The target is an Arm DNA-binding domain-containing protein from Pseudomonadota, possibly a single domain of it.

Target sequence: MPLTNVEIKSAQPREKEYVMSDGAGLVVLIKPGGAKLWRYRYSMNGKKQKLSLGSYPEISLAQARVRAADARAKLAQGISPVRLS

Starting minibinder sequence: SREVERLKRMFLRLAQRYDRYADEVIRRGLDDSQLRIVERKISISFYALVDYKYAALDRRSSRRSIRRARRRVERALRRLERELEKLRERIRRQ

Nothing here is measured: the structures are predicted, and each effect is called from a model's assessment of the interface.

The first candidate carries A22→T/Y54→M. Binder A22 has no consistent target contact, and Y54 only grazes target A69, R72 and A73. Note: the pair is expected to strengthen the complex greatly, and this becomes the reference. T22 now rests against target N5, and M54 against target A73. Binder D19 gains a hydrogen bond to N5, while E39 loses its hold on that residue. Flexible methionine may fit the alanine-rich surface better than tyrosine, though neither mutation is tested alone.

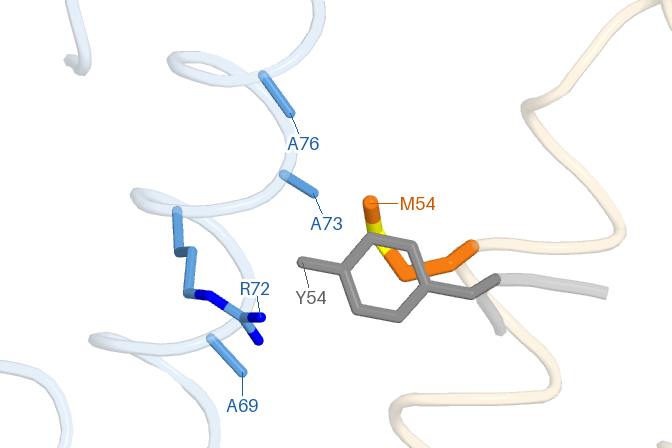
Binder Y54→M beside target A69, R72, A73 and A76, with the old side chain gray, the new one orange and target residues blue. Throughout, dashed lines are the polar contacts of just the one model drawn; the text counts only contacts that most of the models share.

Next comes F11→L/A15→V/L57→Q. Binder F11 lies against target A62 and V66, A15 brushes target A62, and L57 skims target A73 and Q77. Modeling suggests that the binder loses much of its affinity, so the reference stays. The candidate cannot be placed reliably on the target. Shrinking F11 or crowding position 15 may spoil the fit of the binder's first helix.

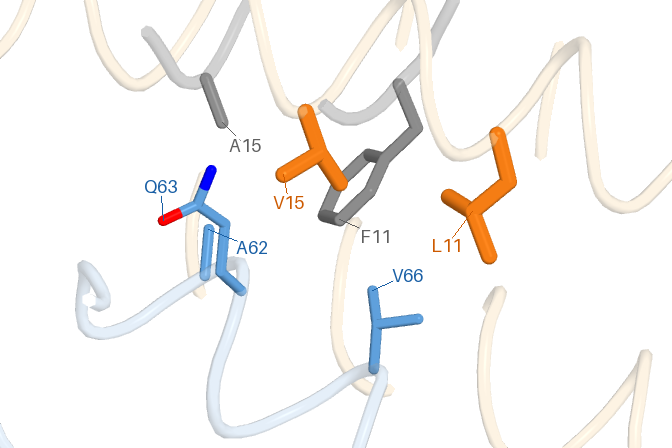
Binder A15→V and F11→L near target A62, Q63 and V66.

L12→F/D19→E/F46→H alters three contacts: binder L12 with target A62, Q63 and V66, D19 with target N5, and F46 with target R65, V66 and A69. With these mutations, the design is predicted to become a far weaker binder and is dropped. No dependable binding arrangement emerges. Extra bulk at 12 or a polar histidine at 46 could disturb the nonpolar patch around target V66.

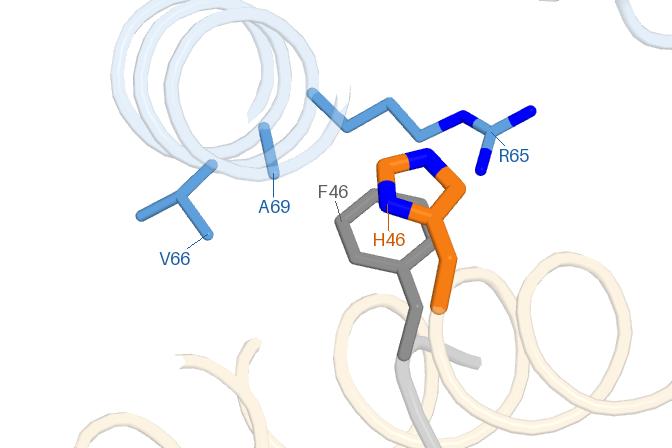
Binder F46→H near target R65, V66 and A69.

L12→M/A15→K/F46→V revisits the binder residues facing target A62, Q63, R65, V66 and A69. The mutations severely compromise predicted affinity and are discarded. Placement is again too uncertain to read contacts. Lysine may be too large for position 15, and valine may be too short to cover the surface under F46.

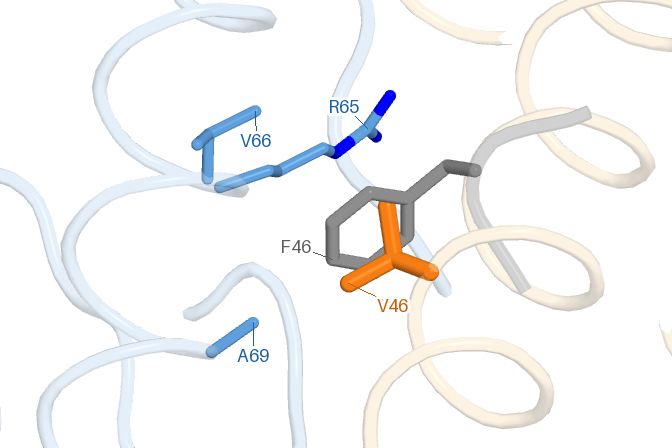
Binder F46→V beside target R65, V66 and A69.

The next candidate is D32→L/E39→D/L57→V. Binder D32 has no stable partner, E39 leans on target T4, and L57 lightly meets target A73 and Q77. Computed affinity turns out higher, and all three mutations carry forward. L32 reaches target V6, D39 keeps T4, and V57 has no regular contact. Replacing a charge with a hydrocarbon next to valine is a plausible source of the gain.

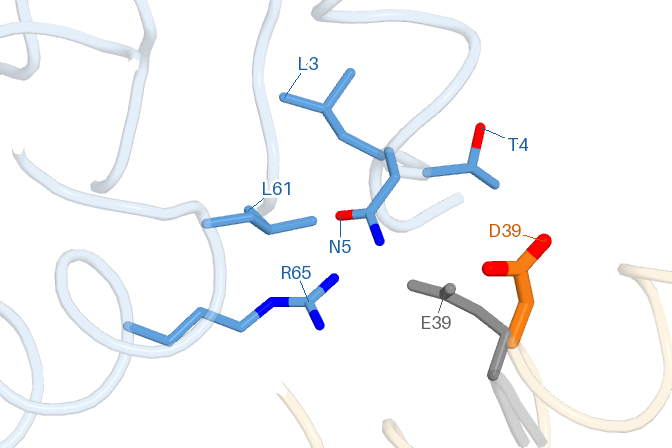
Binder E39→D with target L3, T4, N5, L61 and R65.

In I26→L/S43→D, the outgoing I26 rests on target K9, and S43 grazes target P2. The complex is likely tighter in the model than with the reference, which this candidate replaces. L26 keeps K9, while D43 sits against P2 and forms a salt bridge with target R65. Binder D19 trades its N5 hydrogen bond for a K9 salt bridge, and T22 adds target V6 and K9. Better charge pairing probably contributes.

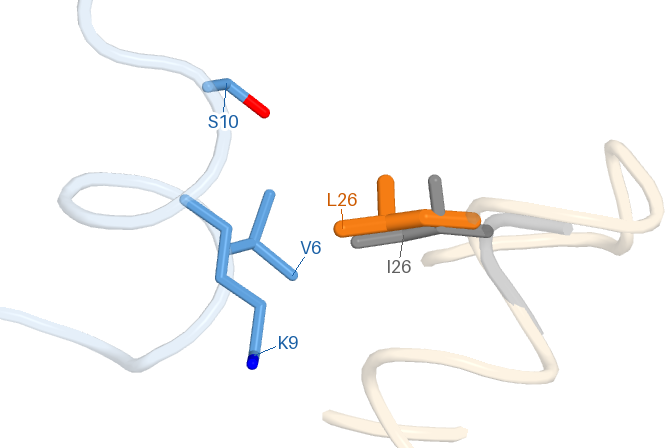
Binder I26→L near target V6, K9 and S10.

L26→F/V50→A changes the binder leucine on target K9 and a valine that scarcely reaches target A69. Note: these mutations are expected to leave the complex about as strong, and the reference stands. F26 spans target V6 and K9, but binder T22 loses both, and D19 returns from K9 to target N5. The larger ring seems to redistribute contacts without a net gain.

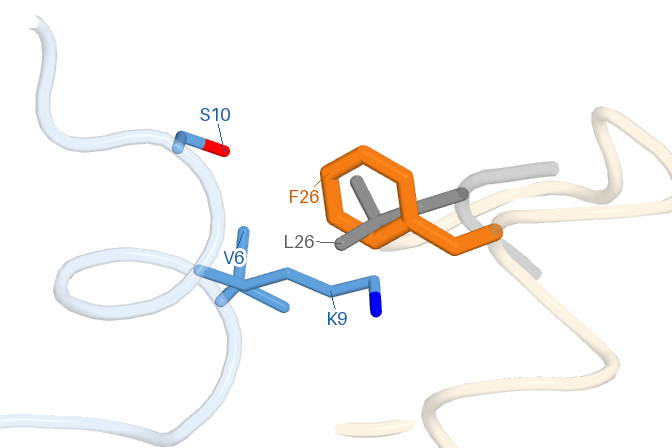
Binder L26→F beside target V6, K9 and S10.

L32→T/D43→N/F46→Y follows. Binder L32 touches target V6, D43 engages target P2 and R65, and F46 covers target R65, V66 and A69. Modeling suggests that the binder roughly retains its affinity, and nothing is adopted. T32 still meets V6, N43 hydrogen-bonds to R65, and Y46 lies on R65 and bonds to its backbone. These polar contacts may offset the lost salt bridge and nonpolar coverage.

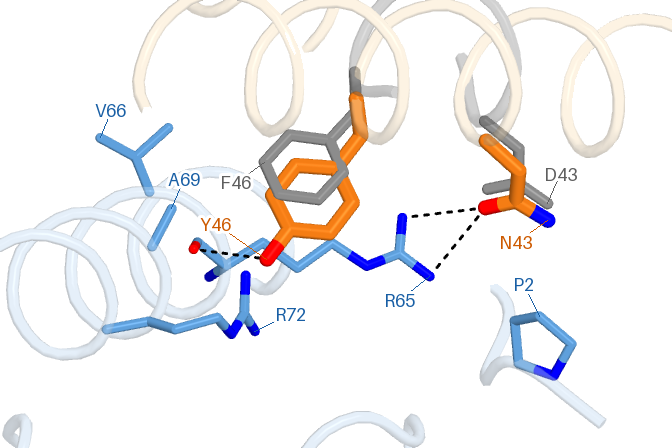
Binder F46→Y and D43→N with target P2, R65, V66, A69 and R72.

A15→M/Y18→Q replaces the binder alanine skimming target A62 and the tyrosine against target N5. Once both are introduced, the design becomes a much weaker binder in the model and is set aside. M15 presses on A62 and Q18 hydrogen-bonds to N5, but binder F11 loses A62, T22 its hydrogen bond to N5, and F46 its contact with target V66. Methionine may act as a wedge, gaining a contact at its neighbors' expense.

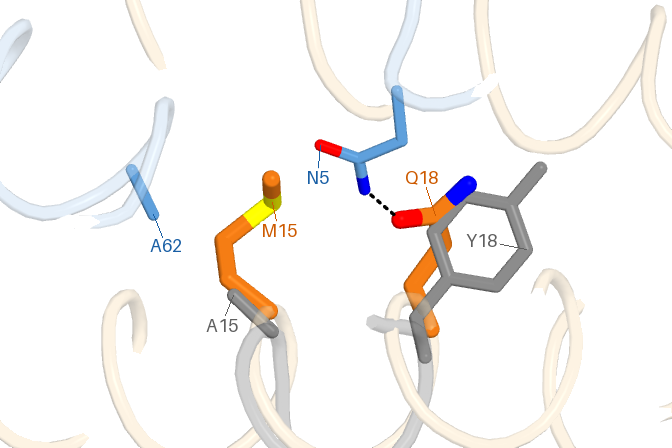
Binder Y18→Q and A15→M near target N5 and A62.

Next is Y18→A/K53→M/E89→R. Binder Y18 lies against target N5, K53 forms a salt bridge with target D70, and E89, on the third helix, has no lasting target contact. The mutations boost predicted affinity, giving a new reference. M53 settles on target A69 and D70, while A18 and R89 stay unengaged. Binder M54 gains target R72, V57 gains target A73, and L26 shifts from target K9 to V6. A continuous nonpolar strip on the second helix may outweigh an exposed salt bridge.

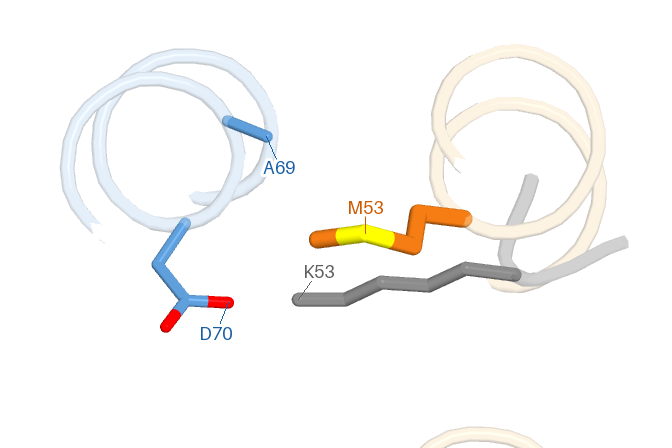
Binder K53→M beside target A69 and D70.

A15→K/L35→V/I42→N alters binder residues in marginal contact with target A62, V6 and R65, respectively. Predicted affinity turns out far lower, and the reference holds. There is no trustworthy complex to inspect. Enlarging A15 again accompanies a large loss, suggesting limited room, although the other mutations could remove hydrophobic support.

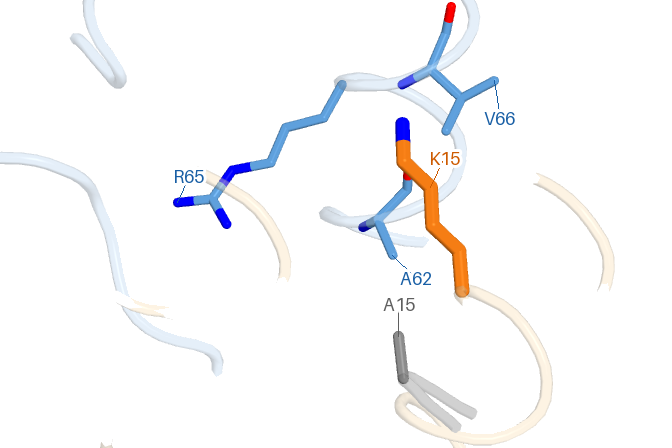
Binder A15→K near target A62, R65 and V66, with the candidate overlaid on the reference's pose.

In F11→W/Y47→L, the original F11 covers target A62 and V66, and Y47 brushes target P2. The modeled complex is likely no different in strength from the reference, which stays. W11 adds target R65 and L47 makes no persistent contact, while binder K8 and L12 lose V66. The bigger ring appears to fit by displacing neighboring contacts.

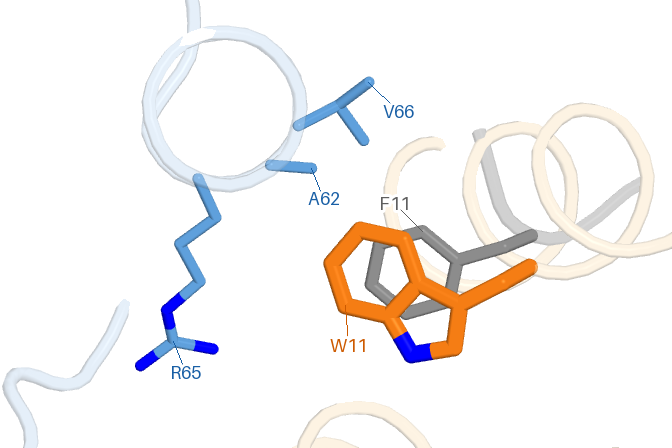
Binder F11→W with target A62, R65 and V66.

D19→K/T22→Q replaces the binder aspartate paired with target K9 and the threonine against target N5 and K9. Note: binding is expected to remain essentially unchanged, and neither mutation is kept. K19 lies along target N5 and Y56, and Q22 hydrogen-bonds to N5. The D19 salt bridge thus seems replaceable, perhaps because lysine can reach other partners.

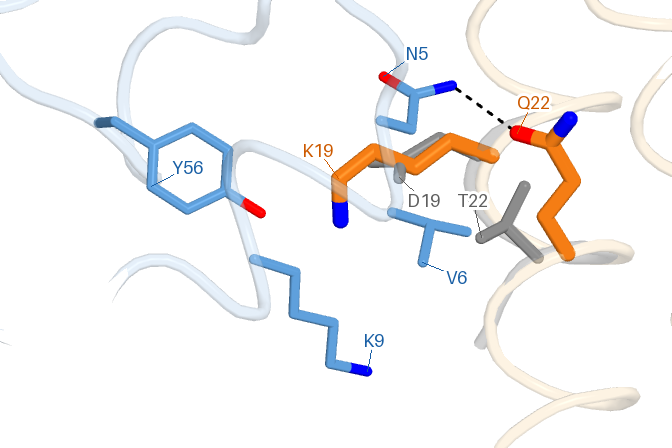
Binder T22→Q and D19→K near target N5, V6, K9 and Y56.

D43→N/Y47→A removes the binder charge paired with target R65 and the ring skirting target P2. Modeling suggests that the binder keeps about the same affinity, so the reference remains. N43 touches P2 and hydrogen-bonds to R65, as in the earlier N43 candidate. A neutral hydrogen-bond acceptor apparently serves this arginine about as well as an acid.

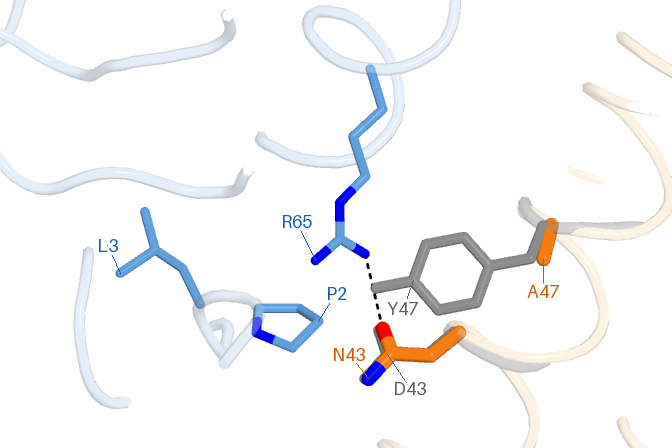
Binder D43→N and Y47→A beside target P2, L3 and R65.

For F46→I/V57→I, the existing F46 rests on target R65 and A69, and V57 on target A73 and Q77. The design is predicted to become neither a tighter nor a weaker binder, and is not adopted. I46 keeps only R65, while I57 keeps both partners. An aromatic ring at 46 therefore seems dispensable in this background.

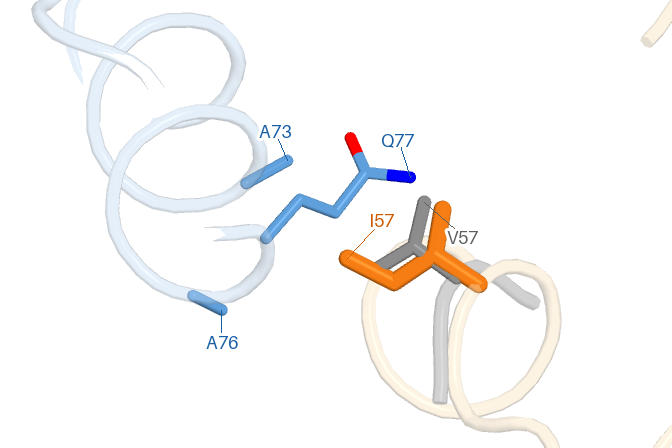
Binder V57→I near target A73, A76 and Q77.

Another candidate carries K8→R/D19→S/L49→A. Binder K8 lies on target V66 and pairs with target D70, D19 pairs with target K9, and L49 grazes V66. The mutations sharply compromise computed affinity and are rejected. R8 preserves the lysine's contacts, S19 only brushes target N5, and A49 is disengaged. Binder M53 loses target D70, M54 loses target R72, and T22 moves from target K9 to V6. Since an earlier candidate tolerates losing the D19 salt bridge, lost support from L49 is a reasonable suspect, but it is not isolated.

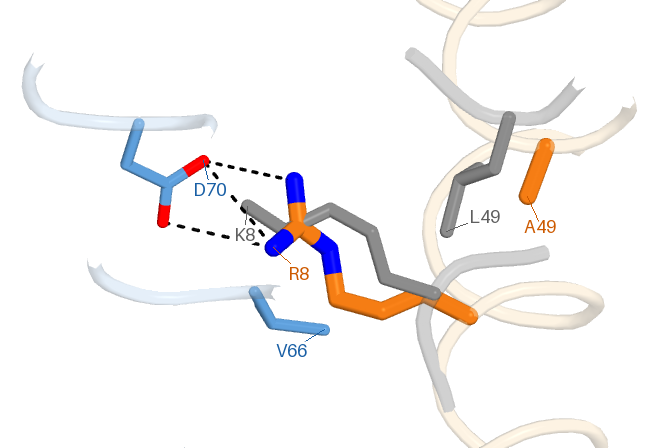
Binder K8→R and L49→A with target V66 and D70.

The best design carries Y18→A/A22→T/I26→L/D32→L/E39→D/S43→D/K53→M/Y54→M/L57→V/E89→R. It is predicted to bind far better than the start, with a confidently modeled interface.

Final sequence: SREVERLKRMFLRLAQRADRYTDEVLRRGLDLSQLRIVDRKIDISFYALVDYMMAAVDRRSSRRSIRRARRRVERALRRLERELEKLRRRIRRQ

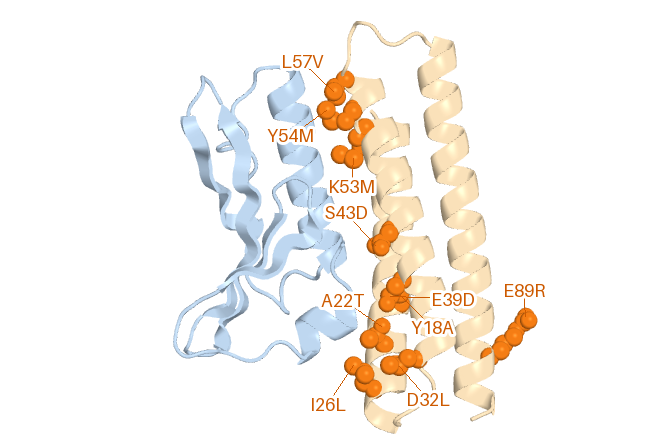
The final complex, with the target pale blue, the binder pale orange and side chains that differ from the start as orange spheres.

The predictions favor nonpolar coverage of the target helix from A62 to Q77. On the binder, that means an aromatic at 11, leucine at 12, a sizable, mostly hydrophobic residue at 46 (F, Y or I), methionines at 53 and 54, and valine or isoleucine at 57. Near the target's N terminus, binder T22, L26 and D39 cover target T4, N5, V6 and K9, with leucine or threonine accepted at binder 32.

The favored design also pairs charges: binder K8 with target D70, D19 and D23 with target K9, and D43 with target R65. Asparagine can serve at 43, and lysine at 19 is tolerated alongside Q22.

Above all, the predictions favor keeping binder position 15 small, since every candidate that enlarges it fares far worse, though always with other mutations. More tentatively, they argue against replacing L12, putting histidine or valine at 46, or trimming F11, L35, I42 and L49.